# Side-chain replacements in a minibinder for ribosomal protein eL8

The starting design was a 74-residue helical minibinder directed at the archaeal large ribosomal subunit protein eL8.

Target sequence: MPSYVKFDVSEDLEDQTFEAVETARATGELRIGTNEVTKAVERRNAELVVIAEDVEPPEIVMHLPAICEEKDIPFTFVGKKDDLGRACGIDVYAASVAISEAGDAEDMIEEITDKVKTLKTTE

Starting binder sequence: DEFVERVRRDLARLRRQYEEARRLGDYALAILILAIYKELLPAYKRGKPAEELEEDFEFAFEFFERLLERARRR

Folding the sequences together gives this model.
């Protein structure tokens, strides 16, 4: 497990996360890519940050957990950047994505946030 | 054209930051700067609005200056 992956995410939580990304893509707003995600976090314009676990080199995303903690923004992980790119509706992988406007995903994001908060404190 | 020259100037600023991170031995920061450089260059070619692209470069530059300042102090 890469050092930037701060807790283990179950398959169910991962599936929930992909659904939230897809729903926010359709009805809200996503910020895709390292610069867009970093900008969204620094400006507190992110409701949830999703980070792929298979990013190489890891330096591309390893700053994200720390700045999310500083800005009190929840973050979670998914196993593969190719799958995250697919959930975002793009033809390329996505190392990270920020949900900047939840749209219809608001309740999903709240549930994910509660789950990762528990994982972060016990891990 | 004038927009193209502005983009070239912005990329040169990021390149200088990359070189400074390497000189300071902060290779993690250098890798991150290079990754953002590679992310922003294709956005220009894909026709991202000029105002948004300029904002992306200014944000990246300011963010990396903060990280470089930390690296200079260590």

The binder's second helix lay against target G33–N35 and a patch formed by P57, E59, I60 and H63. Its third helix ran along the target helix bearing T38, K39, E42 and R43. All structures and binding changes described here are computational predictions, not experimental observations. Each trial made replacements in the best binder so far, called the parent, and was compared with it.

## Trial 1: L32I, A35S and E55G

Binder L32 touched target I60 and H63, A35 also met I60, and E55 formed a salt bridge with target R43. Predicted affinity was much lower after the replacements, and no reliable pose emerged. Disturbed nonpolar packing, the missing charge or glycine's weakening of the helix could each have contributed.

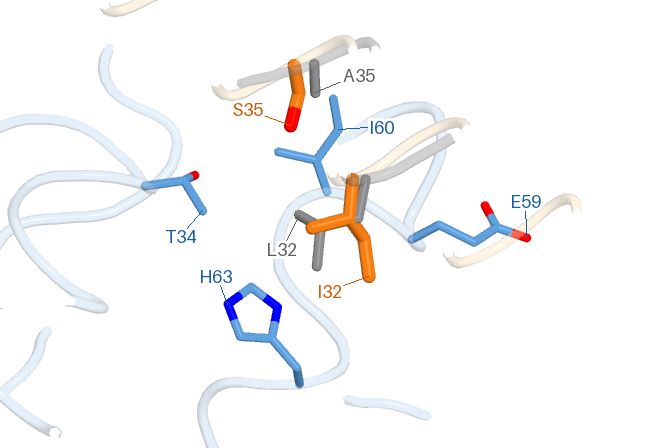
L32I and A35S near target I60 and H63, with old side chains gray, new ones orange and target residues blue. Throughout, dashed lines are the polar contacts of just the one model drawn; a bond that most other predictions lack is treated as absent in the text.

## Trial 2: I36V

Binder I36 rested against target T34 and N35. The valine variant was a far better predicted binder and became the parent. V36 touched only N35, while binder E39 gained packing against target T34 and binder D56 gained a backbone hydrogen bond with N35. The smaller side chain probably let its neighbors settle closer.

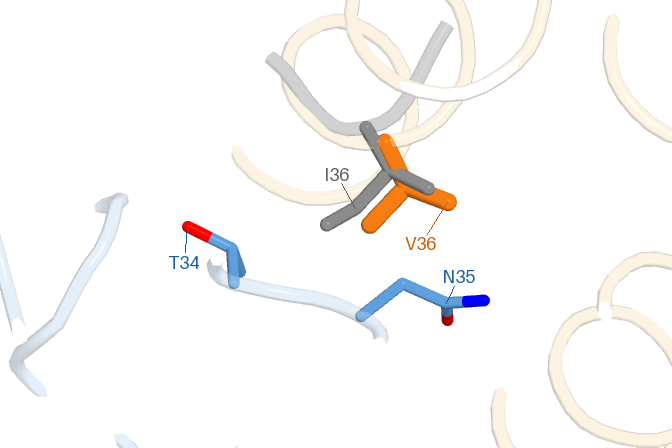
I36V beside target T34 and N35.

## Trial 3: D56Y

Binder D56 had that hydrogen bond and a salt bridge with target K39, but also lay near the like-charged target E36. Tyrosine was predicted to be very harmful, leaving the binder's placement uncertain. Losing the salt bridge and adding bulk likely outweighed any relief from repulsion.

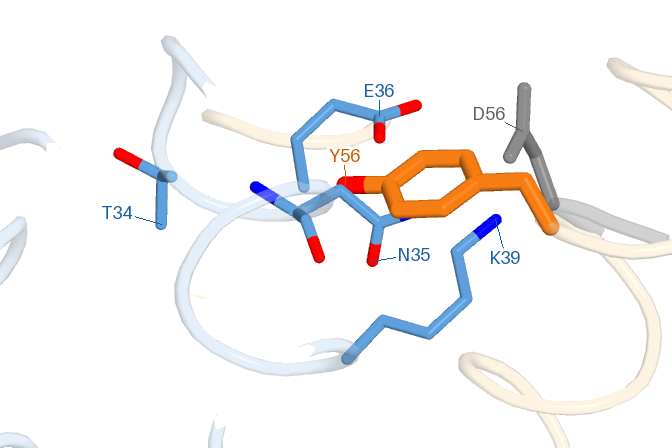
D56Y, overlaid on the parent's pose, near target N35, E36 and K39.

## Trial 4: E39D and E55R

Binder E39 fitted against target G33–N35 and hydrogen-bonded to the backbone of T34 and N35, while binder E55 paired with target R43. The variant underperformed severely in silico and found no dependable pose. Aspartate may have been too short to reach the backbone, and arginine may have repelled R43, but the effects were not separated.

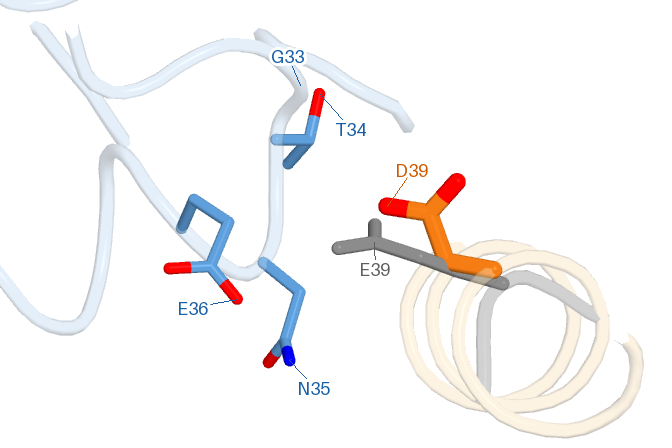
E39D beside target G33, T34, N35 and E36.

## Trial 5: E55D and F63Y

Binder E55 bridged to target R43, and binder F63 lay on target T38, E42 and H63. Together the replacements were predicted to be helpful, and both were carried forward. D55 paired with target K39 as well as R43, and Y63 kept the phenylalanine's contacts. The added salt bridge was a plausible cause, although neither replacement was tested alone.

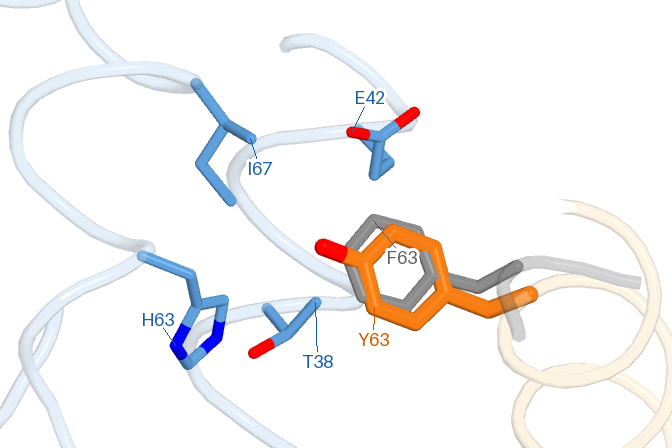
F63Y among target T38, E42, H63 and I67.

## Trial 6: Y27T

Binder Y27 had no persistent contact with the target. Predicted affinity was essentially unchanged with threonine, and the parent was kept. T27 also stayed clear of the target, suggesting that the ring contributed little.

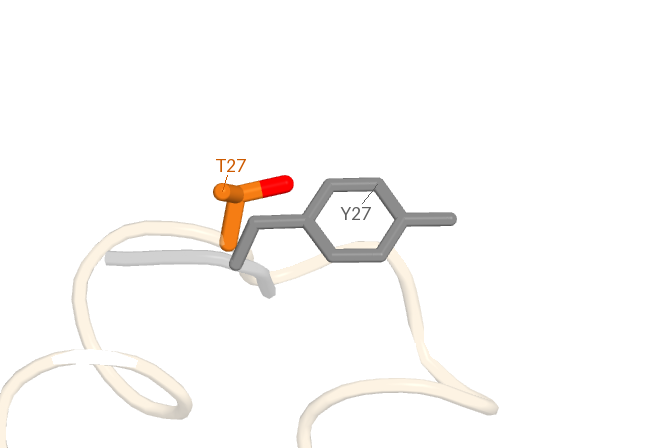
Y27T, with no target residue close enough to be drawn.

## Trial 7: A28V, V36I and D56L

Binder A28 touched target E59, V36 touched target N35, and D56 engaged target N35 and K39. The result was a much poorer predicted binder that could not be placed reliably. It reversed the gain-producing replacement of trial 2 and removed an acid from beside K39, either of which may have hurt. The effect of A28V remained unknown.

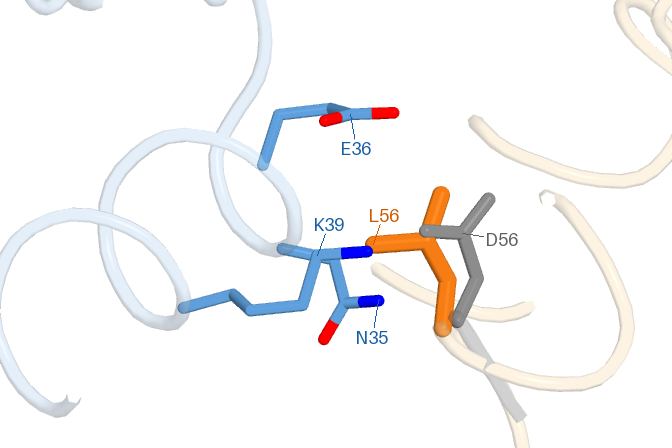
D56L, overlaid on the parent's pose, near target N35, E36 and K39.

## Trial 8: E39H, K48M and D56Y

In this parent, binder E39 hydrogen-bonded to the target backbone from T34 through E36. Binder K48 and D56 formed salt bridges with target E36 and K39, respectively. Predicted affinity was far lower, with no trustworthy pose. D56Y had been damaging alone, so the result said little about the other two replacements.

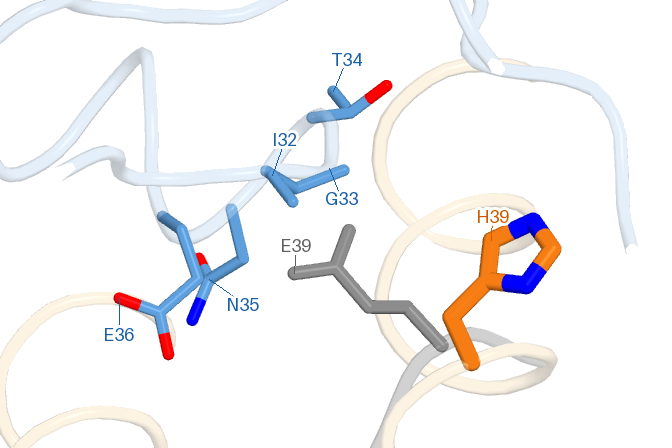
E39H, overlaid on the parent's pose, beside target I32 through E36.

## Trial 9: F59K and Y63N

Binder F59 covered target T38, K39 and E42, and binder Y63 covered target T38, E42 and H63. Replacing both was predicted to be highly harmful, and the binding arrangement became uncertain. The rings probably supplied broad packing surfaces that flexible lysine and small asparagine could not match.

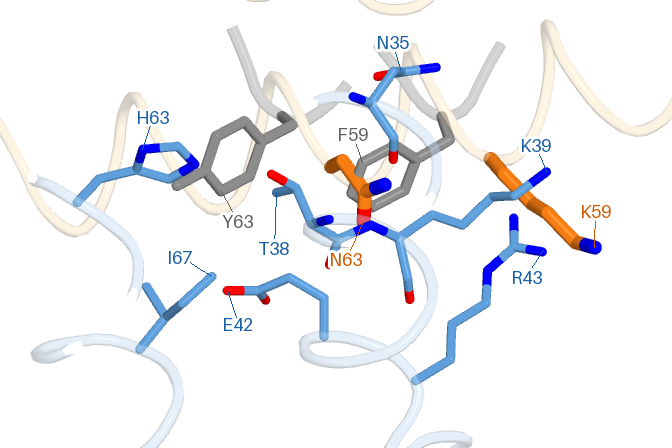
F59K and Y63N, overlaid on the parent's pose, facing target T38, K39, E42 and H63.

## Trial 10: L40E

Binder L40 only grazed target N35. In silico, the glutamate variant fell far short of the parent and lacked a well-defined pose. So light a contact did not explain the loss, though a new acid near target E36 and binder E39 may have been repelled.

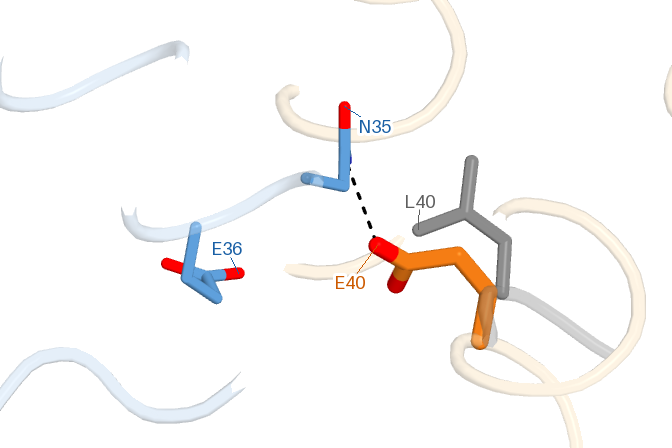
L40E near target N35 and E36.

## Trial 11: L34K, K38E and Y44F

Binder L34, K38 and Y44 had no lasting target contacts. The variant outperformed the parent in silico and took its place. None of the new residues engaged the target either, so contacts did not explain the gain. An indirect effect on the binder's second helix was possible, but no single replacement could be credited.

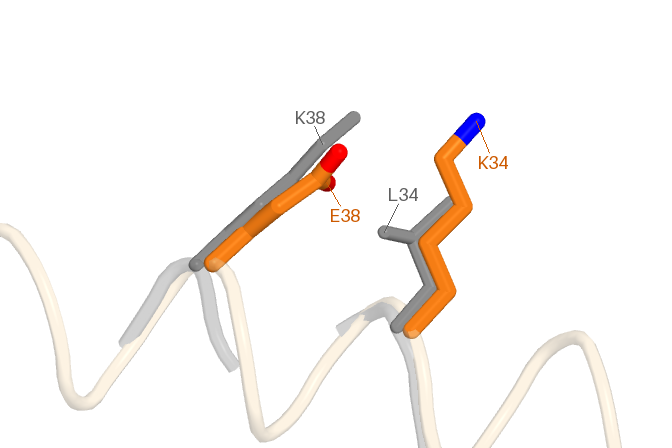
L34K and K38E, with no target residue near enough to appear.

## Trial 12: E39K

Binder E39 still nestled against target G33–N35 and bonded to the backbone of T34–E36. With lysine, predicted affinity was much lower and no convincing pose remained. Backbone NH groups exposed at the start of a helix suit a carboxylate, and lysine presumably could not accept their hydrogen bonds.

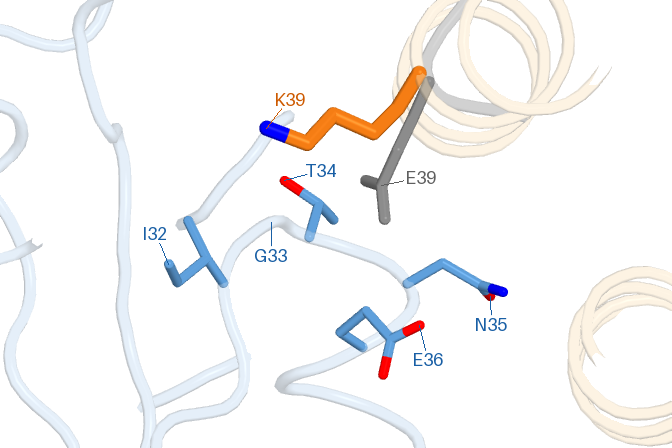
E39K, overlaid on the parent's pose, beside target I32 through E36.

## Trial 13: Y37H and E54D

Neither binder Y37 nor E54 touched the target consistently. The pair of replacements was predicted to be harmless but offered no gain, so the parent stayed. Both new residues remained out of contact, which likely explained the tolerance.

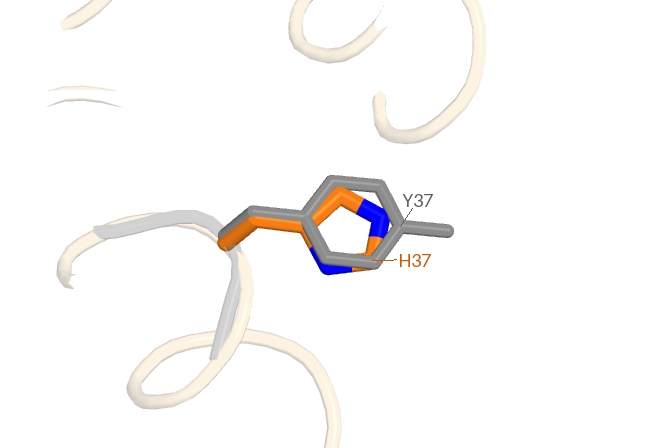
Y37H, with no target residue within drawing range.

## Trial 14: K48R, D55W and Y63E

Binder K48 paired with target E36, D55 paired with target K39 and R43, and Y63 lay on target T38, E42 and H63. The variant was a far poorer predicted binder, with no reliable placement. Arginine preserved its position's charge, so likelier causes were the loss of the acid at 55 and the exchange of a ring for an acid near target E42.

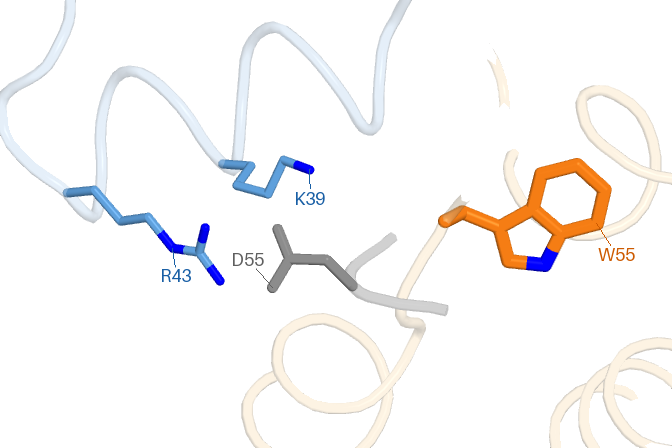
D55W, overlaid on the parent's pose, near target K39 and R43.

## Trial 15: V36P

Binder V36 sat against target N35. Proline was predicted to be strongly harmful. P36 still touched N35, but binder L32 lost target I60, and binder E39 lost its packing on N35 and its bond to the backbone of target E36. Proline probably distorted the helix carrying both residues.

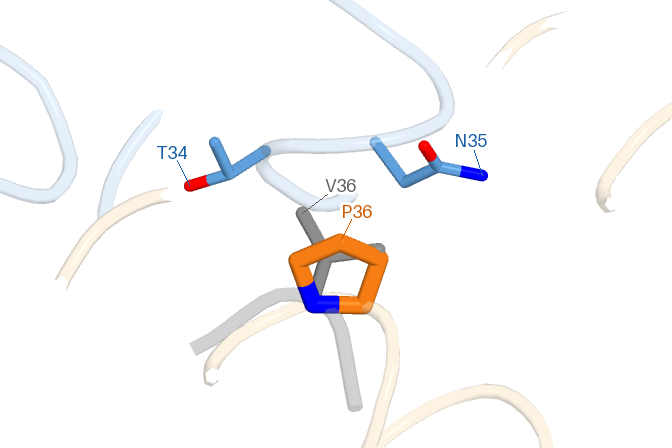
V36P beside target T34 and N35.

## Trial 16: R9A

Binder R9, in the first helix, had no regular contact with the target. Alanine performed about equally in silico and was not retained. It too made no steady contact, consistent with this helix lying outside the interface.

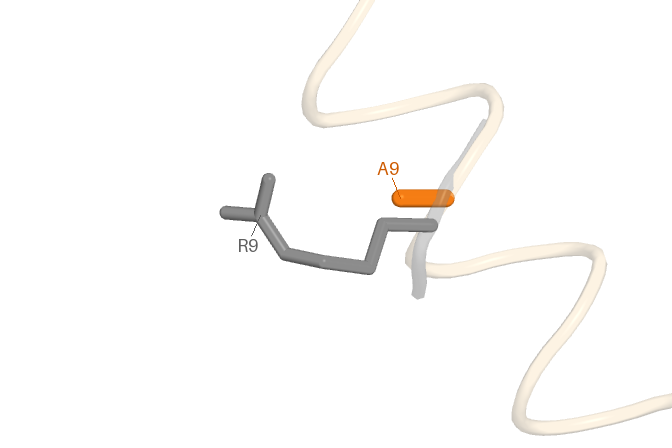
R9A, with no target residue close enough to be shown.

## Trial 17: E39S, A60S and R66H

Binder E39 held the target's T34–E36 backbone, A60 brushed target N35, and R66 formed a salt bridge with target E42. Predicted affinity was far lower. S60 gained a hydrogen bond to N35, but S39 and H66 made no steady contacts, and binder D56 lost its backbone bond with N35. The new bond apparently could not offset these losses.

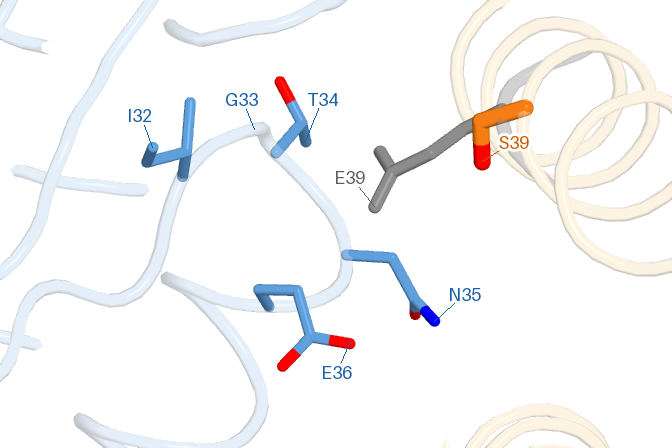
E39S beside target I32 through E36.

## Trial 18: P49D

Binder P49 occupied a loop and had no sustained target contact. Aspartate left predicted affinity about the same, and the parent was retained. D49 did not engage the target either, which probably explained its neutrality.

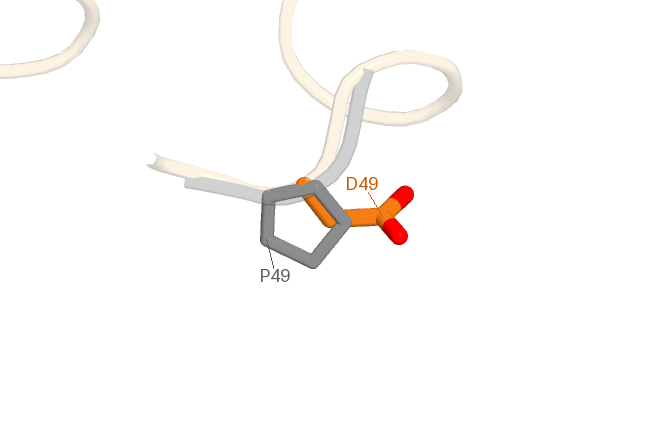
P49D, with no target residue near enough to be drawn.

## The final design

The best design came from trial 11 and carried L34K, I36V, K38E, Y44F, E55D and F63Y. It was a far better predicted binder than the start, with a confidently modelled interface.

Final binder sequence: DEFVERVRRDLARLRRQYEEARRLGDYALAILIKAVYEELLPAFKRGKPAEELEDDFEFAFEYFERLLERARRR

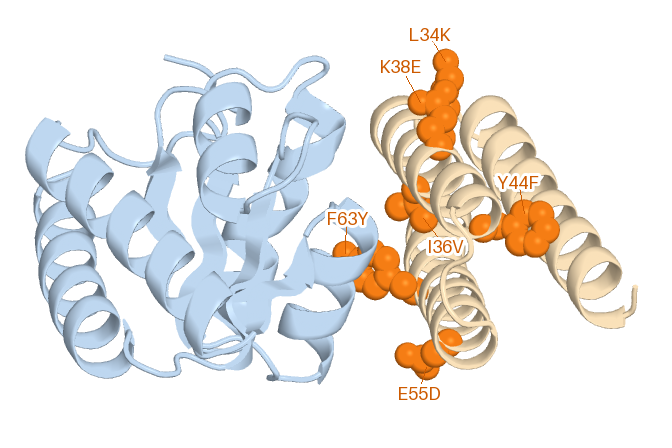
The final complex, with the target pale blue, the binder pale orange and side chains differing from the start as orange spheres.

## What the target wants from a binder

The predictions favored glutamate at binder position 39, hydrogen-bonded to the target's T34–E36 backbone; every variant lacking it fared much worse. Next to it, compact valine at 36 suited target N35 better than isoleucine or proline. Nonpolar binder residues A28, I31, L32 and A35 covered the patch of target P57, E59, I60 and H63, while aromatic rings at 59 and 63 covered the surface around target T38 and E42.

Complementary charges completed the modelled interface, with binder aspartates 55 and 56 facing target K39, D55 also reaching R43, and binder K48 and R66 facing target E36 and E42. Support for the nonpolar patch, the rings and most of these charges came from contacts and combined replacements, so their individual weights remained uncertain.

The predictions argued against lysine at binder position 39, glutamate at 40, proline within the contacting helix, bulky neutral residues at 56 and losing both aromatic rings. Binder positions 9, 27, 37, 49 and 54 tolerated the replacements tried.